User: How does a small binder grip a site that combines an exposed strand edge, greasy side chains and scattered acidic groups? The target is a peptidase A2 domain-containing protein from unclassified Elusimicrobiota, and the binder is a 63-residue miniprotein.

Target: MHFVRFRYQRRKSLILGIVLRPIVSIKVYSKNSVIIVDDVLADTGADITVLPRNLGELLVDDITKGKYVEIKGVVPSANLISYIHHFKIKLGEKIFPVPVAVADSDNVPPILGRCKALDLFNVKFNKGREVIFLGDNKEHNR

Starting binder: GLEFIFDSEEDRDKFGRLMRRAKREMKEEIKRKGLSPDRAYRHIVHFASKYMGKPVVIRWLRN

Predicted complex (target, then binder):
């Protein structure tokens, strides 16, 4: 019983060599473009969805018109300047509005965070091999 | 990189003509101002969407 499934993908790790990561595919909608992003980390540790600047520049004319925020890193002095925008995102067959921090840097990976995104689903991170977004079934234990 | 996706061969050909025209008309401006390819594509995407009457569909590939 699932809505959509993604196999983990192999990525380089500076510490561990090769790791498997929960990588998903989404579409991001704007007035002038629809952007397919196939390399998005599903990250329960991220409060908000993050996109790199060069991707955001395909979606809006001026990323700086979003709400200015600084996202705290592990080291307090390493803040990520970002601008909050709202985009419709498609995951599987579901389309929903998401607040998105467009980073003021090209050097950040696309991340699907919790707010209005992961939190909309029952999400199973299965044995380090796949991530499953469970469907909107109204099943009840009897 | 960017991969453009079209519903039809007609749309692909139309976009191709726009890209070639835009490259010719903007060649000196792009070179003189040092625009990155991504920023040049942003301007072209917005113009092409208007000309084609629908959003441009793009697969975004991380560098």
């Amino acid at each position: 019983m699932h809505f959509v499934r993604f196999r983990y993908q192999r990525r380089k790790s500076l510490i561990l060599g090769i790791v498997l990561r929960p990588i998903v595919s989404i579409k991001v909608y704007s007035k002038n473009s629809v952007i397919i992003v196939d390399d998005v980390l599903a990250d329960t540790g991220a409060d908000i969805t993050v996109l790199p600047r060069n991707l955001g520049e395909l979606l809006v004319d001026d990323i700086t018109k979003g709400k200015y925020v600084e996202i705290k890193g592990v080291v307090p002095s390493a803040n990520l300047i970002s601008y909050i925008h709202h985009f419709k995102i498609k995951l599987g067959e579901k389309i929903f509005p998401v607040p998105v921090a467009v980073a003021d840097s090209d050097n950040v990976p696309p991340i699907l965070g919790r707010c209005k995104a992961l939190d909309l689903f029952n999400v199973k991170f299965n044995k380090g091999r796949e991530v499953i977004f469970l469907g909107d079934n109204k099943e009840h234990n009897r | 990189g960017l991969e453009f996706i079209f519903d039809s061969e007609e749309d692909r050909d139309k976009f191709g003509r726009l890209m070639r025209r835009a490259k010719r008309e903007m060649k000196e401006e792009i070179k003189r101002k040092g625009l990155s390819p991504d920023r040049a594509y942003r301007h072209i995407v917005h113009f092409a969407s208007k000309y084609m009457g629908k959003p441009v569909v793009i697969r975004w590939l991380r560098n």

Model: It has to pair backbones, cover nonpolar surface and compensate polar groups for lost water. Here the binder's second strand pairs with the target's Asn32 to Ile36, while its second helix lies near the target's Asn54 to Asp61. All structures and binding effects are computed, and none is measured.

User: The first trial is L2D+H46N. The binder's Leu2, in its first strand, rests on the target's Leu58, and helical His46 on the target's Asn32. Is binding enhanced?

Model: Yes, greatly, in the prediction, and this becomes the current lead. Asp2 only grazes Leu58, but Asn46 lies against it and hydrogen-bonds to the target's Asp61 and Glu57 backbone. The binder's Arg42 gains a salt bridge to Glu57. Better polar pairing along the helix may explain the gain, though neither mutation is isolated.

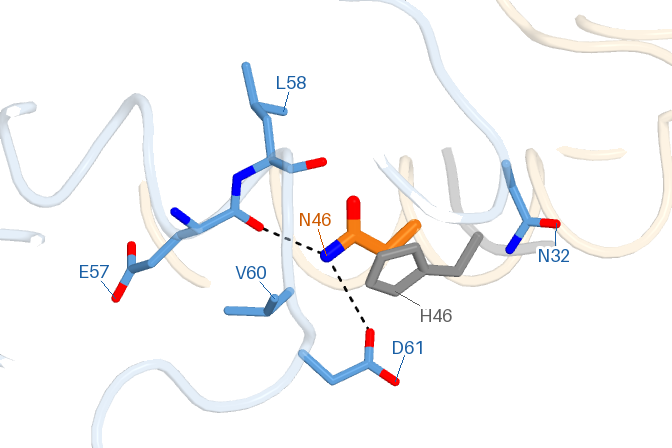
H46N near the target's Asn32, Glu57, Leu58 and Asp61, with the old side chain gray, the new one orange and target residues blue. These views use one predicted model apiece and draw its polar contacts as dashes; only those that persist from model to model count as bonds in the text.

User: Evaluate V57F+R59I: better, worse or equivalent? Both strand residues touch the target's Ile36, and Arg59 forms a salt bridge with its Asp38.

Model: A much worse predicted binder. Phe57 shifts to the target's Val34, while Ile59 keeps Ile36 but cannot pair with Asp38. The binder's Arg42 also loses its salt bridge. Lost charge pairing is a plausible cause, as is the bulky ring.

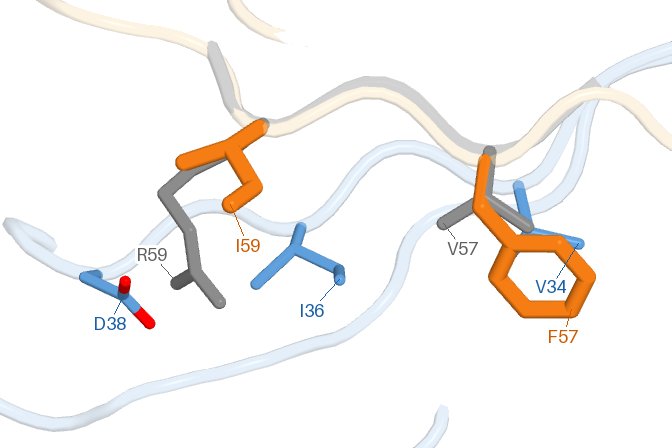
V57F+R59I beside the target's Val34, Ile36 and Asp38.

User: With S49G+R59F, does the binder hold on differently? Helical Ser49 brushes the target's Asn32 and Ser33, and Arg59 meets its Ile36 and Asp38.

Model: Yes, it is predicted to lose much of its hold. No reliable placement emerges, so new contacts are unknown. Phenylalanine cannot form the salt bridge, and glycine may loosen the helix.

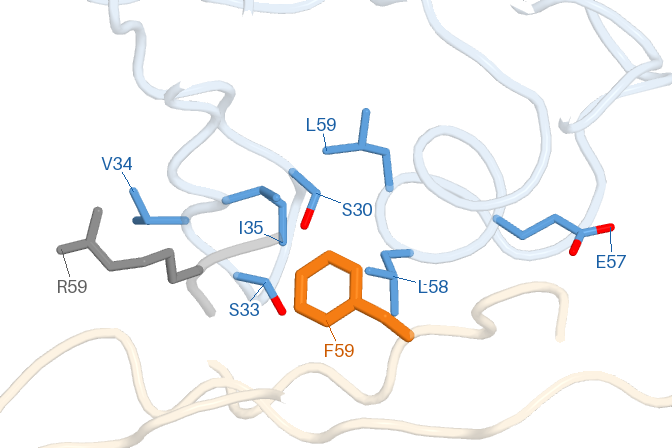
R59F, laid onto the current lead's pose, with the target's Ser33, Val34, Ile35 and Leu58.

User: Does R39K+W60Y enhance binding? Helical Arg39 pairs with the target's Glu57. Strand residue Trp60 bonds to the target's Ile36 backbone and covers its Val37, Pro52, Asn54, Leu55 and Pro110.

Model: No, predicted binding is diminished. Lys39 keeps the salt bridge. Tyr60 keeps the backbone bond and hydrogen-bonds to Asn54, but gives up Val37 and Pro110. The binder's Arg42 and Asn46 each lose an acidic partner, so the cost may partly lie along the helix.

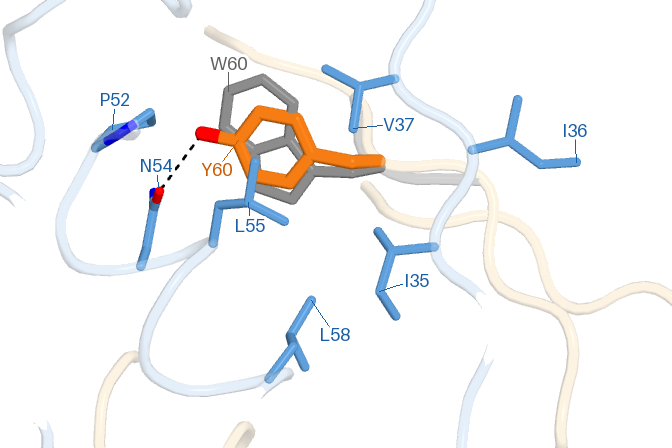
W60Y among the target's Val37, Pro52, Asn54 and Leu55.

User: How does I58F+R59L compare? Ile58 lies on the target's Ile35 and makes backbone bonds to its Val34 and Ile36, while Arg59 pairs with its Asp38.

Model: It is computed to be far worse, with no dependable bound arrangement. The ring could crowd the paired strands, and leucine again removes the charge facing Asp38.

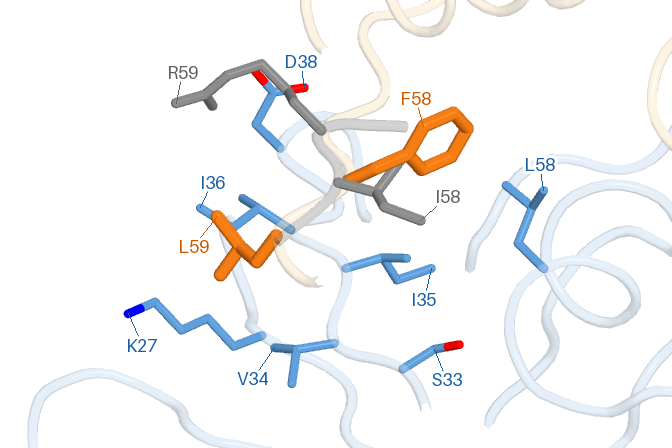
I58F+R59L with the target's Val34, Ile35, Ile36 and Asp38.

User: Does P55L+R59A change the grip? Pro55, in the loop before the pairing strand, skims the target's Asn32 and Val34. Arg59 meets its Ile36 and Asp38.

Model: Yes, the predicted grip is much weaker, and the binder's position is uncertain. Four different Arg59 replacements now accompany large losses. That suggests the arginine matters, although each comes with a second mutation.

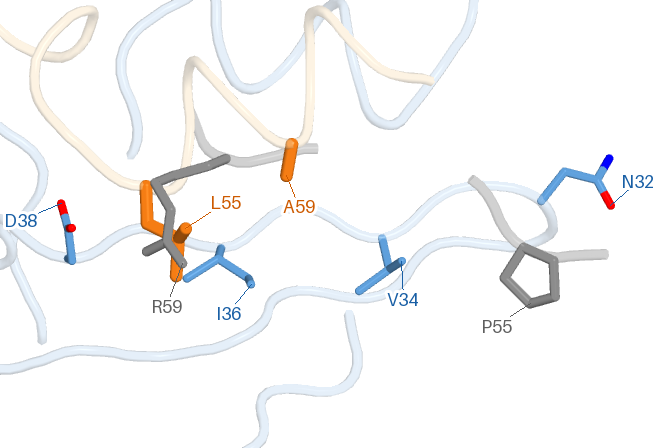
P55L+R59A near the target's Asn32, Val34, Ile36 and Asp38.

User: Is binding enhanced by N46K+W60D? Asn46 contacts the target's Glu57, Leu58 and Asp61, and Trp60 covers the patch around its Leu55.

Model: No, it is expected to weaken. Lys46 reaches the target's Glu57 and Val60 backbones but loses the Asp61 bond. Asp60 keeps the strand pairing, yet retains only Leu55 from that patch and sits near the target's Asp39, where like charges probably repel.

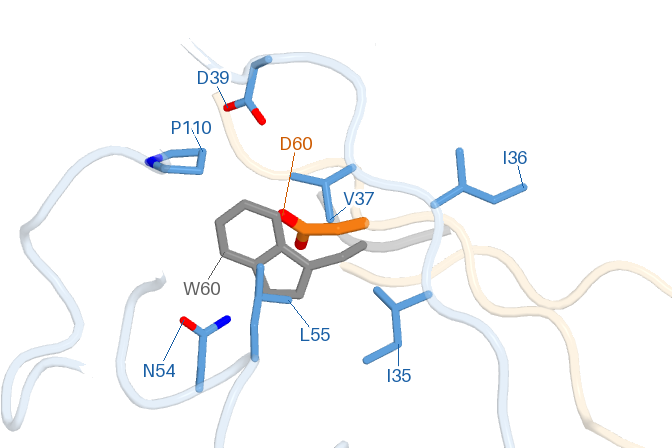
W60D near the target's Ile36, Asp39 and Leu55.

User: Is N46H+F47H better, worse or equivalent? Asn46 bonds to the target's Asp61 and Glu57 backbone, while its helical neighbor Phe47 has no consistent target contact.

Model: A better predicted binder, and now the current lead. His46 nestles against the target's Leu58, Val60 and Asp61, bonding to Asp61's side chain and the Leu58 and Asp61 backbones. The binder's His43 engages Glu57 as Arg42 loses that salt bridge. His47 makes no steady contact. Since the starting His46 touched Asn32 instead, its surroundings seem to matter, and position 47 may act indirectly.

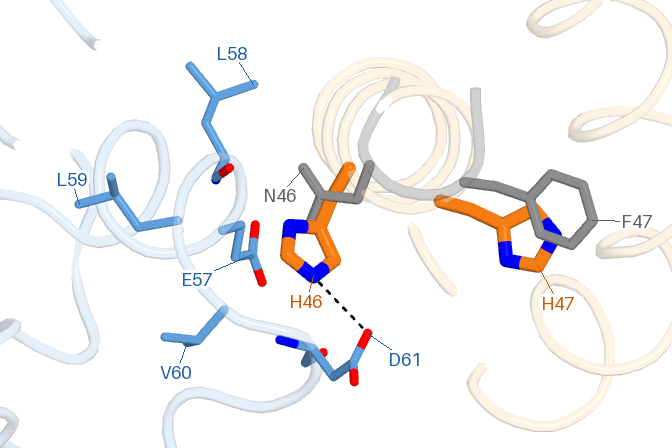
N46H+F47H with the target's Glu57, Leu58, Val60 and Asp61.

User: Does D2E+P55S alter the hold? Asp2 grazes the target's Leu58, and Pro55 its Asn32 and Val34.

Model: Not really; the prediction is about the same, so the current lead stays. The longer Glu2 reaches Leu58, Ser55 remains peripheral, and the binder's Trp60 loses a hydrogen bond to the target's Asn54. These small changes may offset each other.

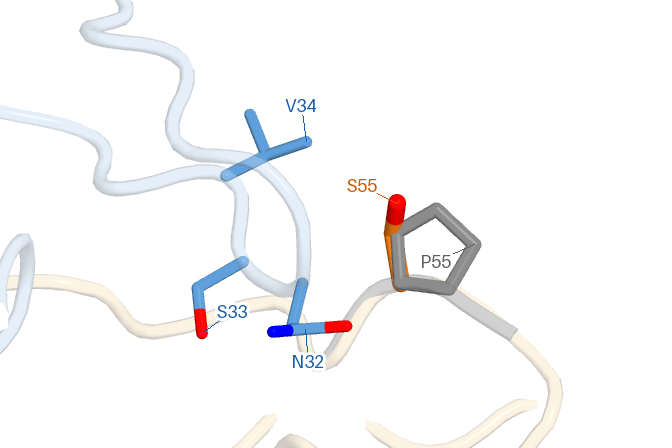
P55S beside the target's Asn32, Ser33 and Val34.

User: Does R39K+P55V improve binding? Arg39 pairs with the target's Glu57 and now lies against its Arg53, despite their like charges. Pro55 skims the target's strand.

Model: No, computed binding falls sharply. Lys39 keeps the salt bridge but stays near Arg53's charge without packing against it. Val55 meets the target's Ser33 and Val34, while the binder's His43 loses Glu57 and His46 loses its packing on Leu58. Either mutation might unsettle the helix's fit.

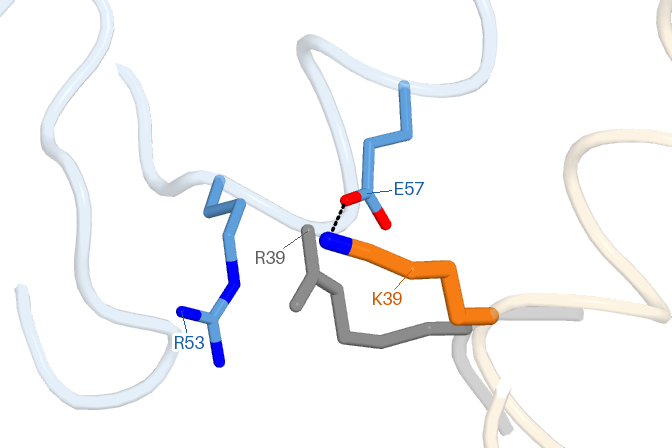
R39K with the target's Arg53 and Glu57.

User: Evaluate D2L+S49A. Asp2 lightly touches the target's Leu58, and Ser49 its Asn32 and Ser33.

Model: A better binder by prediction, and it becomes the current lead. Leu2 restores nonpolar contact with Leu58, while Ala49 remains at the fringe. Leucine suits that greasy neighbor and alanine favors helices, so either could contribute.

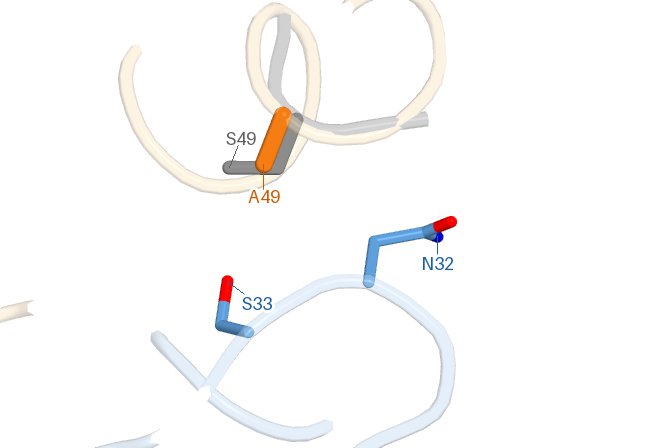
S49A near the target's Asn32 and Ser33.

User: Does L2I+I58L hold differently? Leu2 rests on the target's Leu58, and Ile58 on its Ile35.

Model: Not really; the modelled hold is similar, and the current lead stays. Both isomers keep those contacts and the strand pairing survives, though the binder's Val57 loses the target's Ile36. Similar size and greasiness appear sufficient.

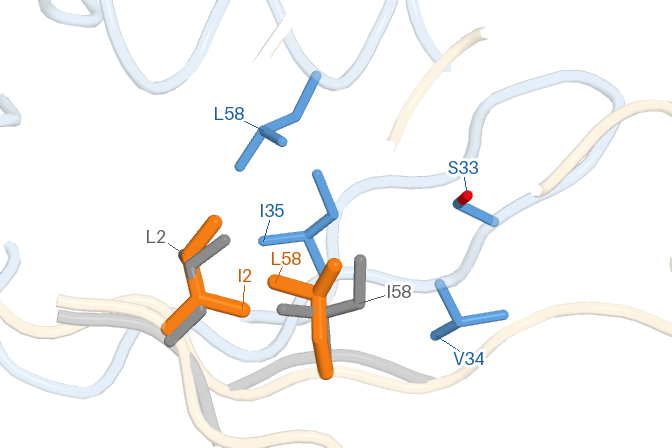
L2I+I58L with the target's Val34, Ile35 and Leu58.

User: Is binding enhanced by R42K+W60N? Helical Arg42 lies on the target's Asn54 and Leu58 and bonds to the Asn54 backbone. Trp60 spans the patch from its Pro52 to Pro110.

Model: No, predicted binding is essentially unaltered, so neither is kept. Lys42 keeps the packing without the bond. Asn60 retains just the target's Ile36 backbone and Leu55. The contacts do not explain why shedding so much costs so little, but the result cautions against blaming ring loss alone for the earlier declines.

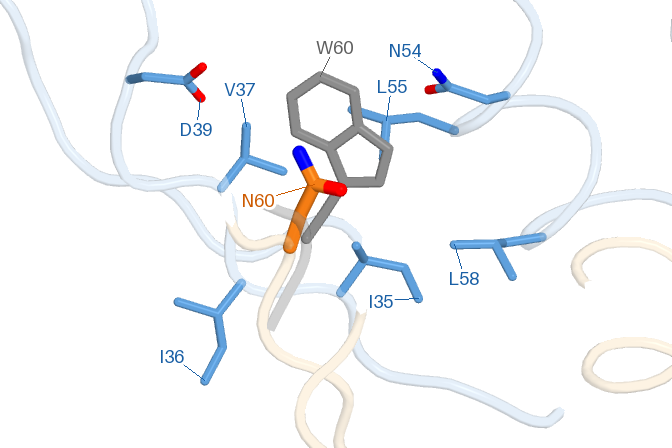
W60N with the target's Ile36, Val37, Asn54 and Leu55.

User: Is K50L+I58E better, worse or equivalent? Helical Lys50 forms a salt bridge with the target's Asp61, and Ile58 covers its Ile35.

Model: Far worse, as predicted binding goes. Leu50 touches the target's Asn32 instead, and the binder's His46 also loses a bond to Asp61. Glu58 keeps the backbone pairing and bonds to the target's Ser33, but leaves Ile35. Weaker Asp61 pairing and a charge in a greasy spot are both plausible costs.

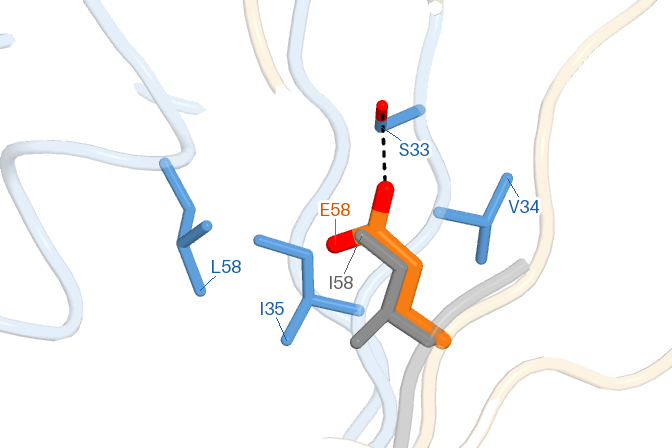
I58E beside the target's Ser33, Val34, Ile35 and Leu58.

User: Does R42H+K54Y change the hold? Arg42 meets the target's Asn54 and Leu58, while the binder's loop residue Lys54 brushes the target's Asn32.

Model: Not really; it is computed to be much the same, and the current lead stands. His42 keeps both packing contacts without the hydrogen bond, as lysine did, so that bond looks dispensable. Tyr54 stays marginal.

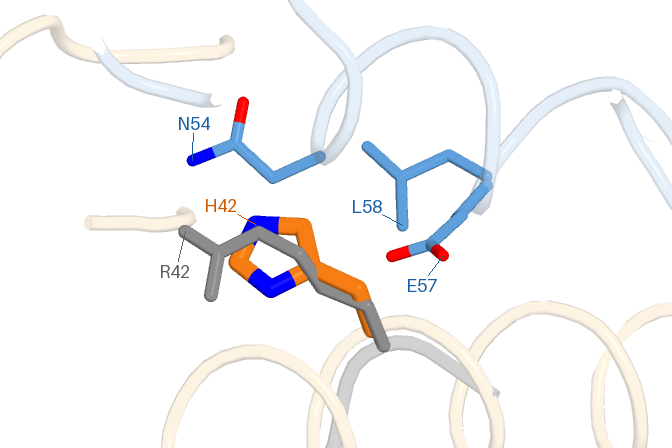
R42H with the target's Asn54, Glu57 and Leu58.

User: Does R39L+P55A enhance binding? Arg39 contacts the target's Arg53 and Glu57, and Pro55 grazes its Asn32 and Val34.

Model: No, the prediction shows a decline. Leu39 touches Glu57 without a salt bridge, Ala55 stays peripheral, and the binder's Trp60 loses the target's Val37. Lysine variants also fell despite keeping that bridge, so arginine's shape may matter alongside its charge, though no trial isolates it.

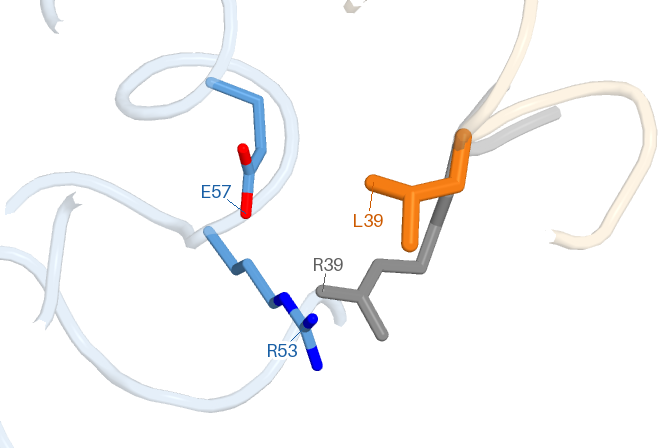
R39L with the target's Arg53 and Glu57.

User: Evaluate V57I+I58V. Val57 lies on the target's Ile36, and Ile58 on its Ile35.

Model: Equivalent in the prediction, so the current lead remains. Both contacts and the backbone pairing persist, probably because both residues remain branched, nonpolar and suited to strands.

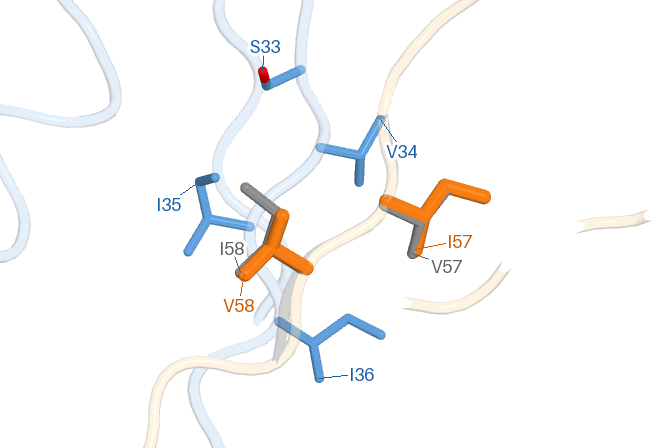
V57I+I58V along the target's Ser33 to Ile36.

User: Which design is best overall?

Model: The one produced by D2L+S49A: GLEFIFDSEEDRDKFGRLMRRAKREMKEEIKRKGLSPDRAYRHIVHHAAKYMGKPVVIRWLRN

It is predicted to bind far better than the start, with a confidently modelled interface. Positions 2 and 46 have returned to their original residues, leaving only F47H+S49A. Neither makes substantial target contact, so they may work through the helix's stability or placement.

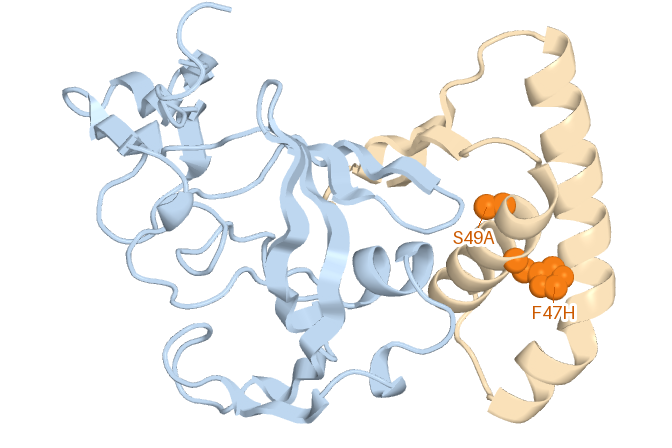
The final complex, with the target pale blue, the binder pale orange and side chains that differ from the start as orange spheres.

User: What does this target want from a binder?

Model: The predictions favor a strand, binder positions 56 to 60, paired with the target's Asn32, Val34 and Ile36 backbones. It suits modest aliphatic side chains at 57 and 58 and arginine at 59, facing the target's Asp38. Tryptophan at 60 covers the patch around the target's Leu55, though asparagine is tolerated alongside Lys42.

Along the binder's helix, they favor Arg39 and His43 at the target's Glu57, and His46 and Lys50 at its Asp61, supported by His47 and Ala49. Binder Leu2 or Ile2 covers the target's Leu58, helped by arginine, lysine or histidine at 42.

Since mutations come in pairs, individual blame is uncertain. Still, the predictions argue against replacing the binder's Arg39, Lys50 or Arg59, placing bulky rings at 57 or 58, or putting acids at 58 or 60.